Design review of a minibinder against a bacterial Succinylglutamate desuccinylase/Aspartoacylase catalytic domain-containing protein

Target sequence: MRKNLLQKNSDFHFFESGQKPKLLIHTGTHGDEYEVINIVTECLKNYESRLPAFIFVPQVSPSAVAAKSRFNHRSTDINRIFYENSDDLEVQWNLQVLKKGPFDLFVSFHEDPESTDYYLYDSGRSKIESELIKTHNQKIKKQSIGLLNGLDDPSDPALGYAFIEGYKKFVHKEGGSDNGMIIVWAINHHRVNNCLIPEIPGKLELKKKEFIIDTFFSDVIIRYFN

Starting binder: RAGSYKYYREPSGVVPTPEDVAKNYELFNMLYNIKMGDLSKEEREKLKEEFIKKFEEVIKDRKERGFQNLQGYDLENFSYLLED

Backbone model:
Amino acid sequence: MRKNLLQKNSDFHFFESGQKPKLLIHTGTHGDEYEVINIVTECLKNYESRLPAFIFVPQVSPSAVAAKSRFNHRSTDINRIFYENSDDLEVQWNLQVLKKGPFDLFVSFHEDPESTDYYLYDSGRSKIESELIKTHNQKIKKQSIGLLNGLDDPSDPALGYAFIEGYKKFVHKEGGSDNGMIIVWAINHHRVNNCLIPEIPGKLELKKKEFIIDTFFSDVIIRYFN
Amino acid sequence: RAGSYKYYREPSGVVPTPEDVAKNYELFNMLYNIKMGDLSKEEREKLKEEFIKKFEEVIKDRKERGFQNLQGYDLENFSYLLED
């Protein structure tokens, strides 16, 4: 995969494979979720010949990653300020990459440092085929990795974050309003129809984190495009 | 954590209560039993109807109390669980 720098700042970069990218992959939206960056990078190298054309942004917020902090250089959560007219440079850099779409699939890898159980969001106008998720989840359970049943945040004011067997669907409709989240902007502005957001449990040993992400590539991403 | 409410503030200034959290767990338990429970077809359909009624009561209550963040309070988010 080829490395690209935006002319204005050498700290923000993305990788490309092929032409007319169909797949967008994010890591490093929050800088304290930095372990997935190297794991996803290695998976992309290993699976590159079996993947469609893609863009990979390893550090959505380079300043947050450098500081190993949820918050960026302005002490803000980039995933709460993501609007077209934002004056945050990291938002504007990611908007330039998103405008290279539309993409068929967007995957945003996150970590939950307080969890031992794996979960994922499926956000969009359509539904990912349930067999892809079912197969992935069966392999996860066979490795003695739990799937979340419950709330990811006990203070959650809505069941929007309630998970059954590690899965939560958010349905997006036409004419929705931006709310500062990257995936909502991407869906509302027709960059993708669906975003998948795997939440890697931070309390797992490294080998189990690697297994989750490897099987997400082989059973979910690759099968989605074949 | 993409969806953390740990750092969230309700824009209206309304503060969720322990009762609000308890209602969320009750709704979750209904959803879990609909999907994973050892229920007859009739029991499952009855529980789906009870969930929908309670969910709509929660939505109405939150709107009346002035909550502005109603993210996730849409029955379509649960259609994959409520459809046969």

All structures and binding outcomes described here were computed, not measured.

1. The first trial changed binder G to Y at position 3 and G to E at position 72. Both loop glycines had only grazed the target, G3 near Y121 and Y161, and G72 near G160 and F170. Together, the edits improved predicted affinity, and this design became the baseline. Y3 packed against target Y121, Y161, F170, M181 and I183 and hydrogen-bonded to S123, while E72 rested on F170. Filling that largely aromatic pocket plausibly helped, though neither edit was tested alone.

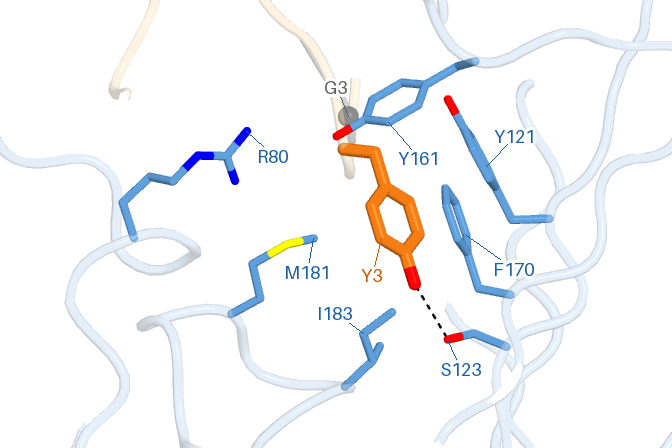
G to Y at position 3, with the old residue gray, the new one orange and target residues, including Y121, S123, Y161 and F170, blue. In every panel, a dashed line is a polar contact in that particular model; some don't hold up in repeat predictions, and the text doesn't count them.

2. In helix 3, N went to D at position 77 and F to Y at position 78. N77 had hydrogen-bonded to the backbone of target V171, and F78 had lain against L159. In this variant, predicted recognition of the target was poorer. D77 kept the bond and added a salt bridge to target K168 and packing with K169 and F170. Y78 left L159 for K168. Losing that hydrophobic contact may have contributed.

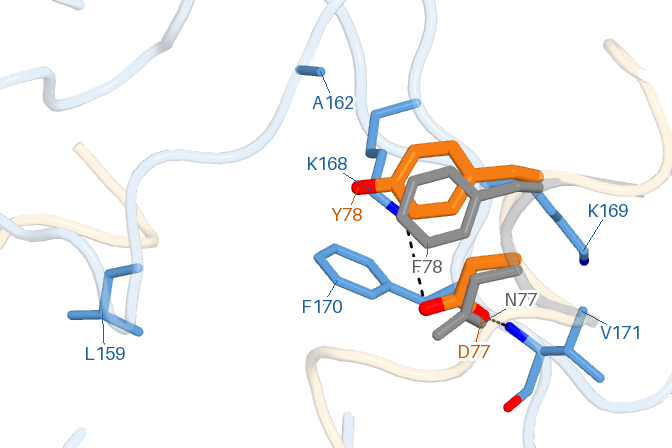
N to D at position 77 and F to Y at position 78, with target L159, K168, F170 and V171.

3. R became F at loop position 9, and L became N at position 27 in helix 1. R9 had no lasting target contact, whereas L27 had touched target L159. Given both edits, the binder was expected to bind far worse. Neither new residue engaged the target, and binder N24 lost its contacts with D156 and L159. A polar side chain probably suited L159 poorly, although F9 may share the blame.

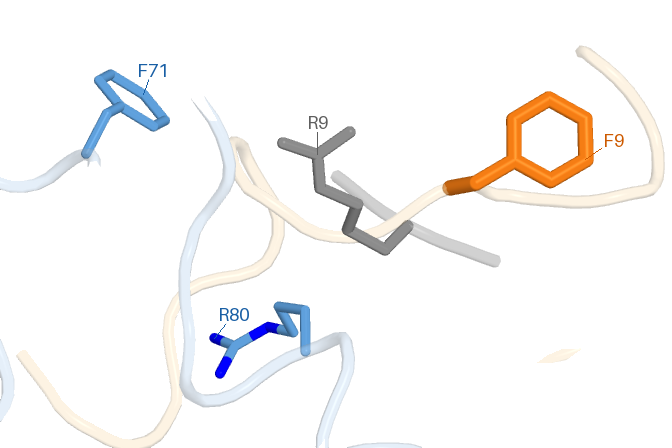
R to F at position 9, with target F71 and R80.

4. This trial isolated N to D at position 77, the helix 3 residue bonded to the backbone of target V171. Predicted binding was down against the baseline. D77 retained the bond and touched F170, while binder Y3 lost target I183. The contacts explain little, but partly burying a charge may have been costly.

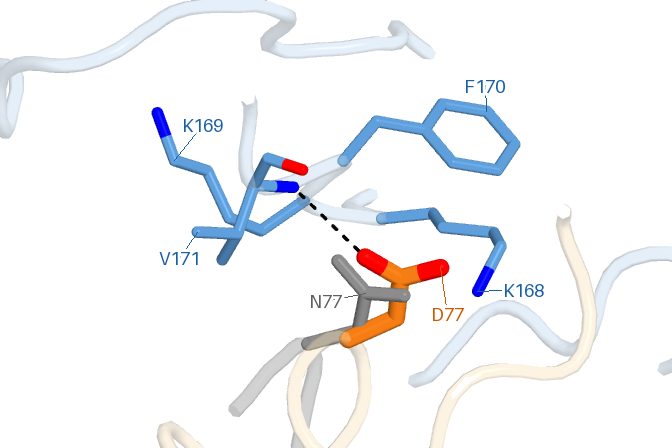
N to D at position 77, with target K168, K169, F170 and V171.

5. Y was changed to R at position 8, a loop site without a stable target partner. Introduced into the binder, the edit conserved predicted affinity. R8 formed a hydrogen bond to target Y161, which apparently added little, and the edit was not kept.

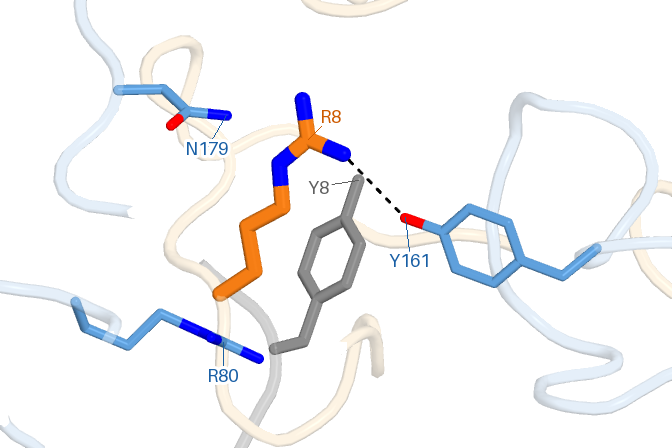
Y to R at position 8, with target R80, Y161 and N179 and the old binder overlaid on the new pose.

6. L went to F at position 31 in helix 1, and Y to I at loop position 73. L31 had brushed target A162 and I164, while Y73 had packed against A158 and hydrogen-bonded to the P157 backbone. The variant's modelled recognition of the target was poorer. F31 settled onto A162 and I164, but I73 lost contact, and binder Y3 lost its bond to S123. The extra packing seemingly could not offset these losses.

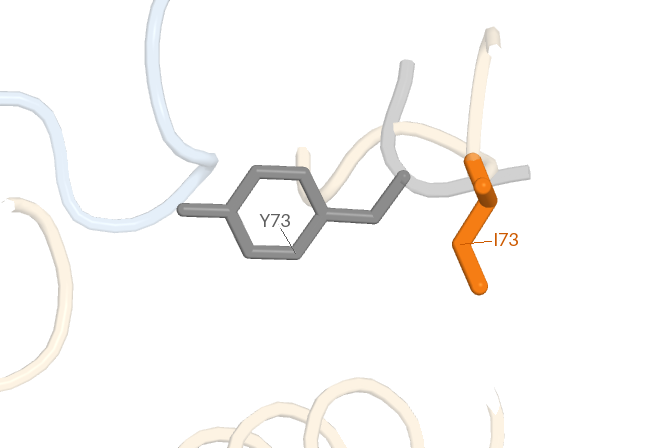
Y to I at position 73, with the old binder overlaid on the new pose and no target residue near enough to draw.

7. Y became F at position 25, where helix 1 met target L151 and P154. With this edit the binder was expected to bind no differently, and the baseline stood. F25 kept both contacts, suggesting that the hydroxyl was dispensable.

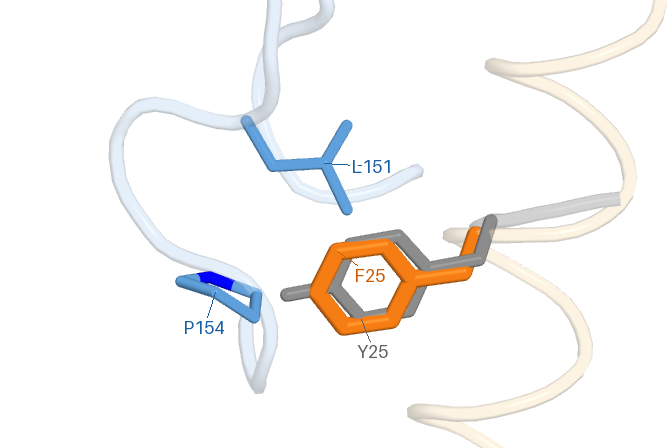
Y to F at position 25, with target L151 and P154.

8. The edits were Y to V at position 32 in helix 1 and Y to G at loop position 73. Y32 had covered target N149 and I164, and Y73 had held P157 and A158. Computed binding fell below the baseline. V32 scarcely reached I164, G73 made no lasting contact, and binder M36 came away from I164 and E165. Both replacements were probably too small to do a tyrosine's work, though their effects could not be separated.

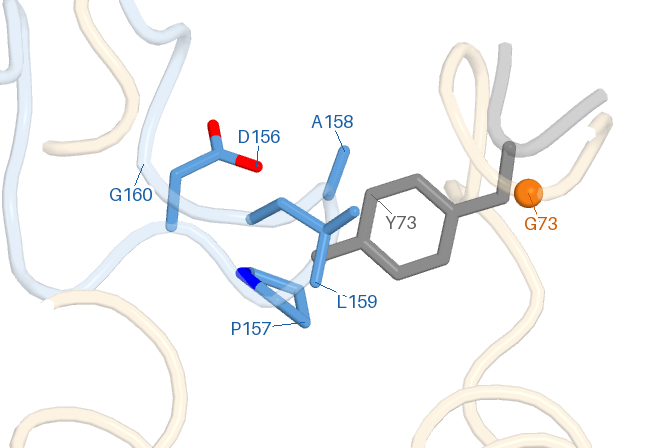
Y to G at position 73, with the target loop from D156 to G160.

9. Two loop residues changed, R to E at position 1 and F to A at position 67. R1 had formed salt bridges with target D112 and D152 and bonded through its backbone to E33, R70 and E111, while F67 had rested on P157. The pair left predicted affinity about the same and was not kept. E1 only skimmed R70, and A67 lost contact. Elsewhere, binder R9 paired with target D156 and binder E72 engaged L159 and Y161, which may have compensated.

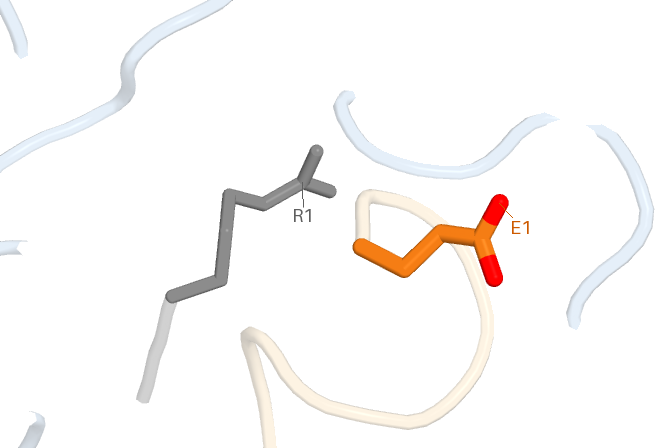
R to E at position 1, with the old binder overlaid on the new pose and no target residue within drawing range.

10. L became Y at position 31 in helix 1, and E became W at position 76 in helix 3. L31 had lightly touched target A162 and I164, and E76 had contacted V171 and formed a salt bridge with K173. In this variant, predicted recognition was poorer. Y31 packed against A162 and I164, and W76 against Y161, F170 and H172. The loss of the E76 salt bridge and of binder Y3's bond to S123 perhaps outweighed that packing.

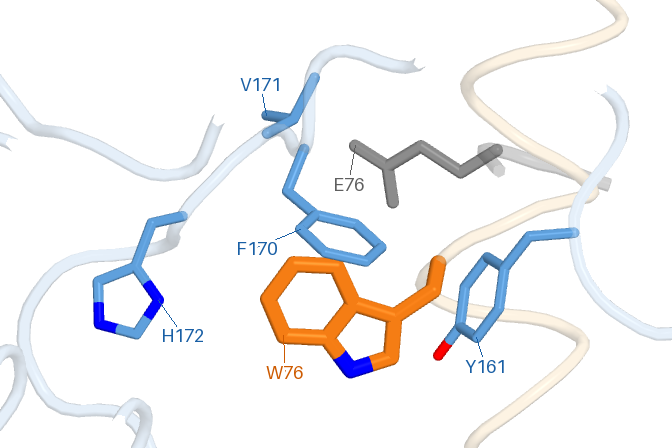
E to W at position 76, with target Y161, F170, V171 and H172 and the old binder overlaid on the new pose.

11. K went to W at position 35 in helix 1, and N to F at position 77 in helix 3. K35 had leaned on target I164, and N77 had bonded to the V171 backbone. Given these edits, the binder was predicted to bind far worse. W35 still touched I164, but binder F28 and Y32 no longer did, and F77 traded the hydrogen bond for packing with K168 and F170. Crowding at I164, the missing bond or both could be responsible.

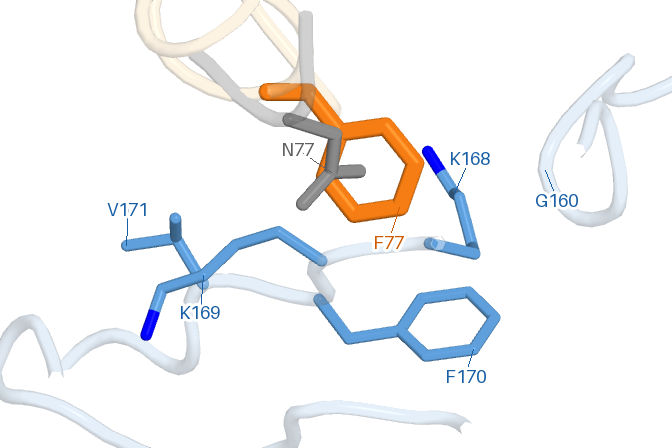
N to F at position 77, with target K168, F170 and V171.

12. N was changed to E at position 24 in helix 1. N24 had hydrogen-bonded to the backbone of target P154 and D156 and touched L159. Predicted binding was sharply down against the baseline. E24 lay against L151 and G160 with neither bond. Glutamate cannot donate hydrogen bonds to backbone carbonyls, and this aspartate-rich target loop probably repelled its charge.

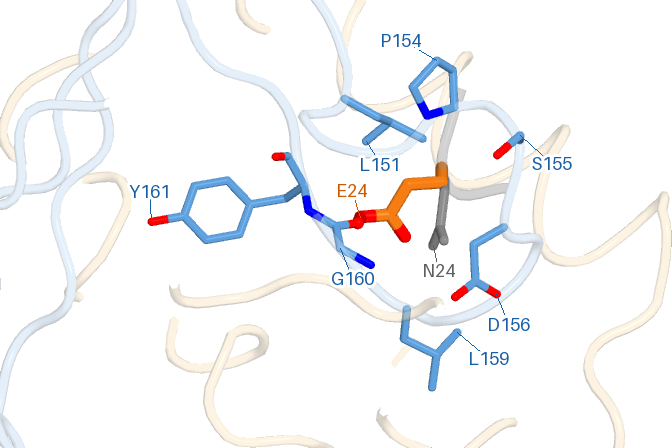
N to E at position 24, with target L151, P154, D156 and G160.

13. The same contacts with target P154, D156 and L159 were at stake in N to K at position 24. This edit conserved modelled affinity, and the baseline kept N24. K24 bonded to the backbone of target P157 and G160 instead. Taken with trial 12, this suggested that the site needed a hydrogen-bond donor but allowed different partners.

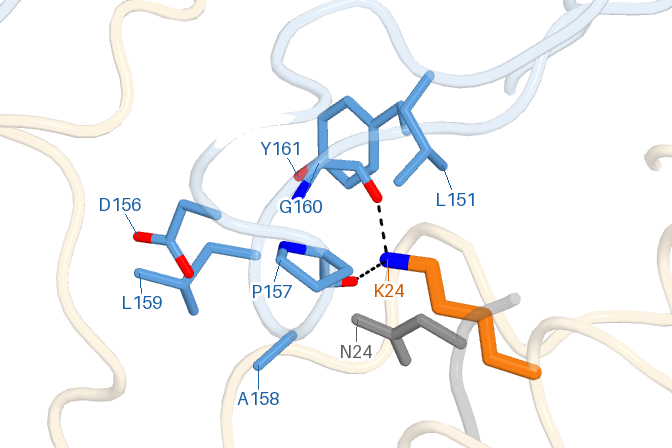
N to K at position 24, with target D156, P157, L159 and G160.

14. A became Y at loop position 2. A2 had touched target H110 and bonded through its backbone to N79, R80 and E199. Predicted recognition was intact but no better, so the edit was dropped. Y2 kept the R80 and E199 bonds and added packing with N79, I183 and I197 and a bond to the I183 backbone. Binder Y3 lost I183, so the tyrosines may have competed for one surface.

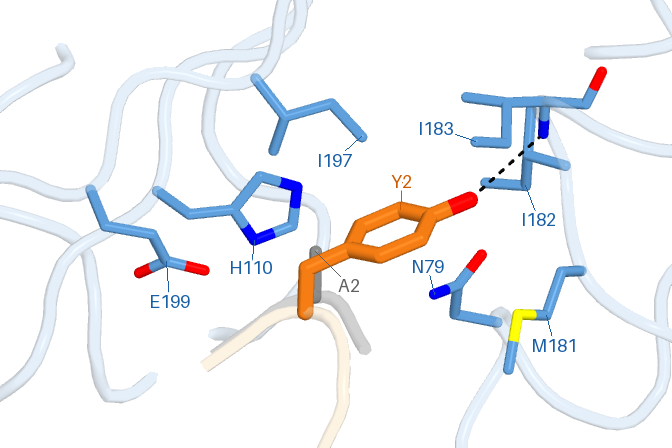
A to Y at position 2, with target N79, H110, I183 and I197.

15. Y went to F at loop positions 5 and 73. Y5 had grazed target D153, and Y73 had bonded to the P157 backbone and packed against A158. With both edits the binder was expected to bind worse. F5 gained contacts with D153, D156 and P157, but F73 hardly touched the target, and binder F55 and F78 lost L159. All three replacements of Y73 removed its hydrogen bond, which pointed to the hydroxyl, although each came with a second edit.

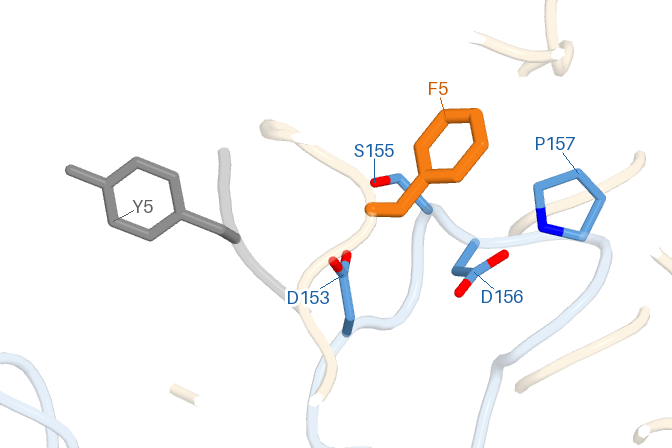
Y to F at position 5, with target D153, D156 and P157 and the old binder overlaid on the new pose.

16. Q became P at loop position 71, where Q71 had only brushed target N179. Predicted binding was up, and the edit joined the baseline. P71 had no stable target contact. Binder Y80 gained packing with K168 and moved its hydrogen bond from the Y167 backbone to that of K169, while binder F28 lost I164 and Y73 lost A158. These shifts do not clearly explain the gain, but proline may have stiffened the loop in a useful shape.

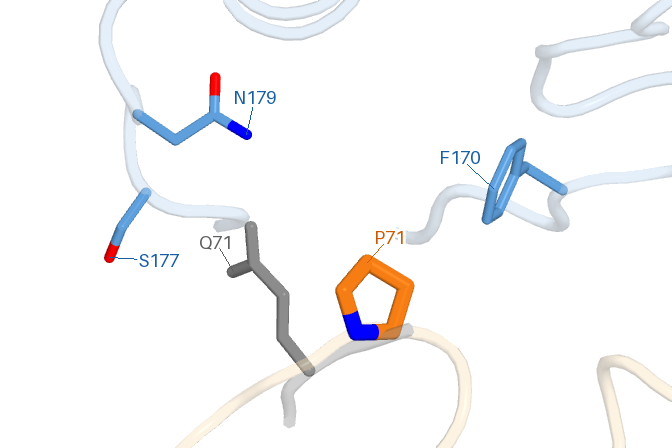
Q to P at position 71, with target F170, S177 and N179.

17. N went to E at position 29 in helix 1, and N to D at position 77 in helix 3. N29 had no lasting target contact, while N77 had packed against target V171 and bonded to its backbone. The pair severely compromised predicted affinity. E29 stayed out of contact, and D77 lost the bond and only skimmed K168 through V171. Trial 4 made D77 the likelier cause, though E29 may have deepened the loss.

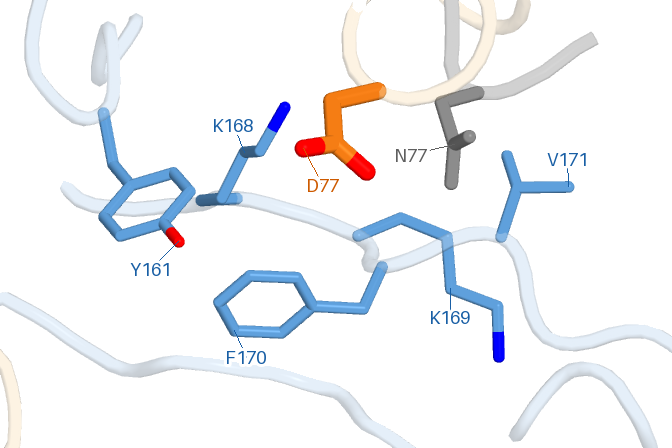
N to D at position 77, with target Y161 and K168 through V171.

The best design came from trial 16 and was predicted to bind better than the start. It carried G to Y at position 3, Q to P at position 71 and G to E at position 72.

Final binder: RAYSYKYYREPSGVVPTPEDVAKNYELFNMLYNIKMGDLSKEEREKLKEEFIKKFEEVIKDRKERGFQNLPEYDLENFSYLLED

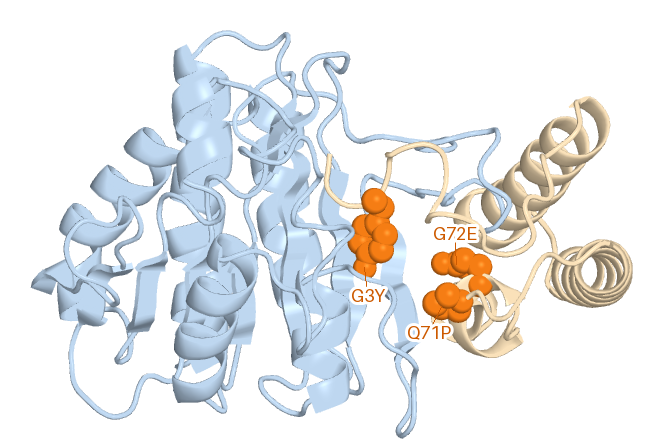
The final complex, with the target pale blue, the binder pale orange and side chains that differ from the start as orange spheres.

The predictions favored a binder with tyrosine at position 3, in the pocket lined by target Y121, Y161, F170 and M181, together with glutamate at 72, and they favored proline at 71. They also favored hydrogen bonds to the target's backbone, from a donor such as N or K at 24, neutral N at 77 and probably Y at 73. Hydrophobic packing appeared to carry much of the rest, with binder L27, F55 and F78 around target L159, Y or F at 25 against L151 and P154, and Y32 against I164.

The clearest things to avoid were acidic side chains at binder positions 24 and 77. Paired edits also cautioned against a polar residue at 27, smaller ones at 32 and 73, and added aromatic bulk at 31, 35, 76 or 77. Extra contacts alone, as at positions 2 and 8, did not raise predicted affinity.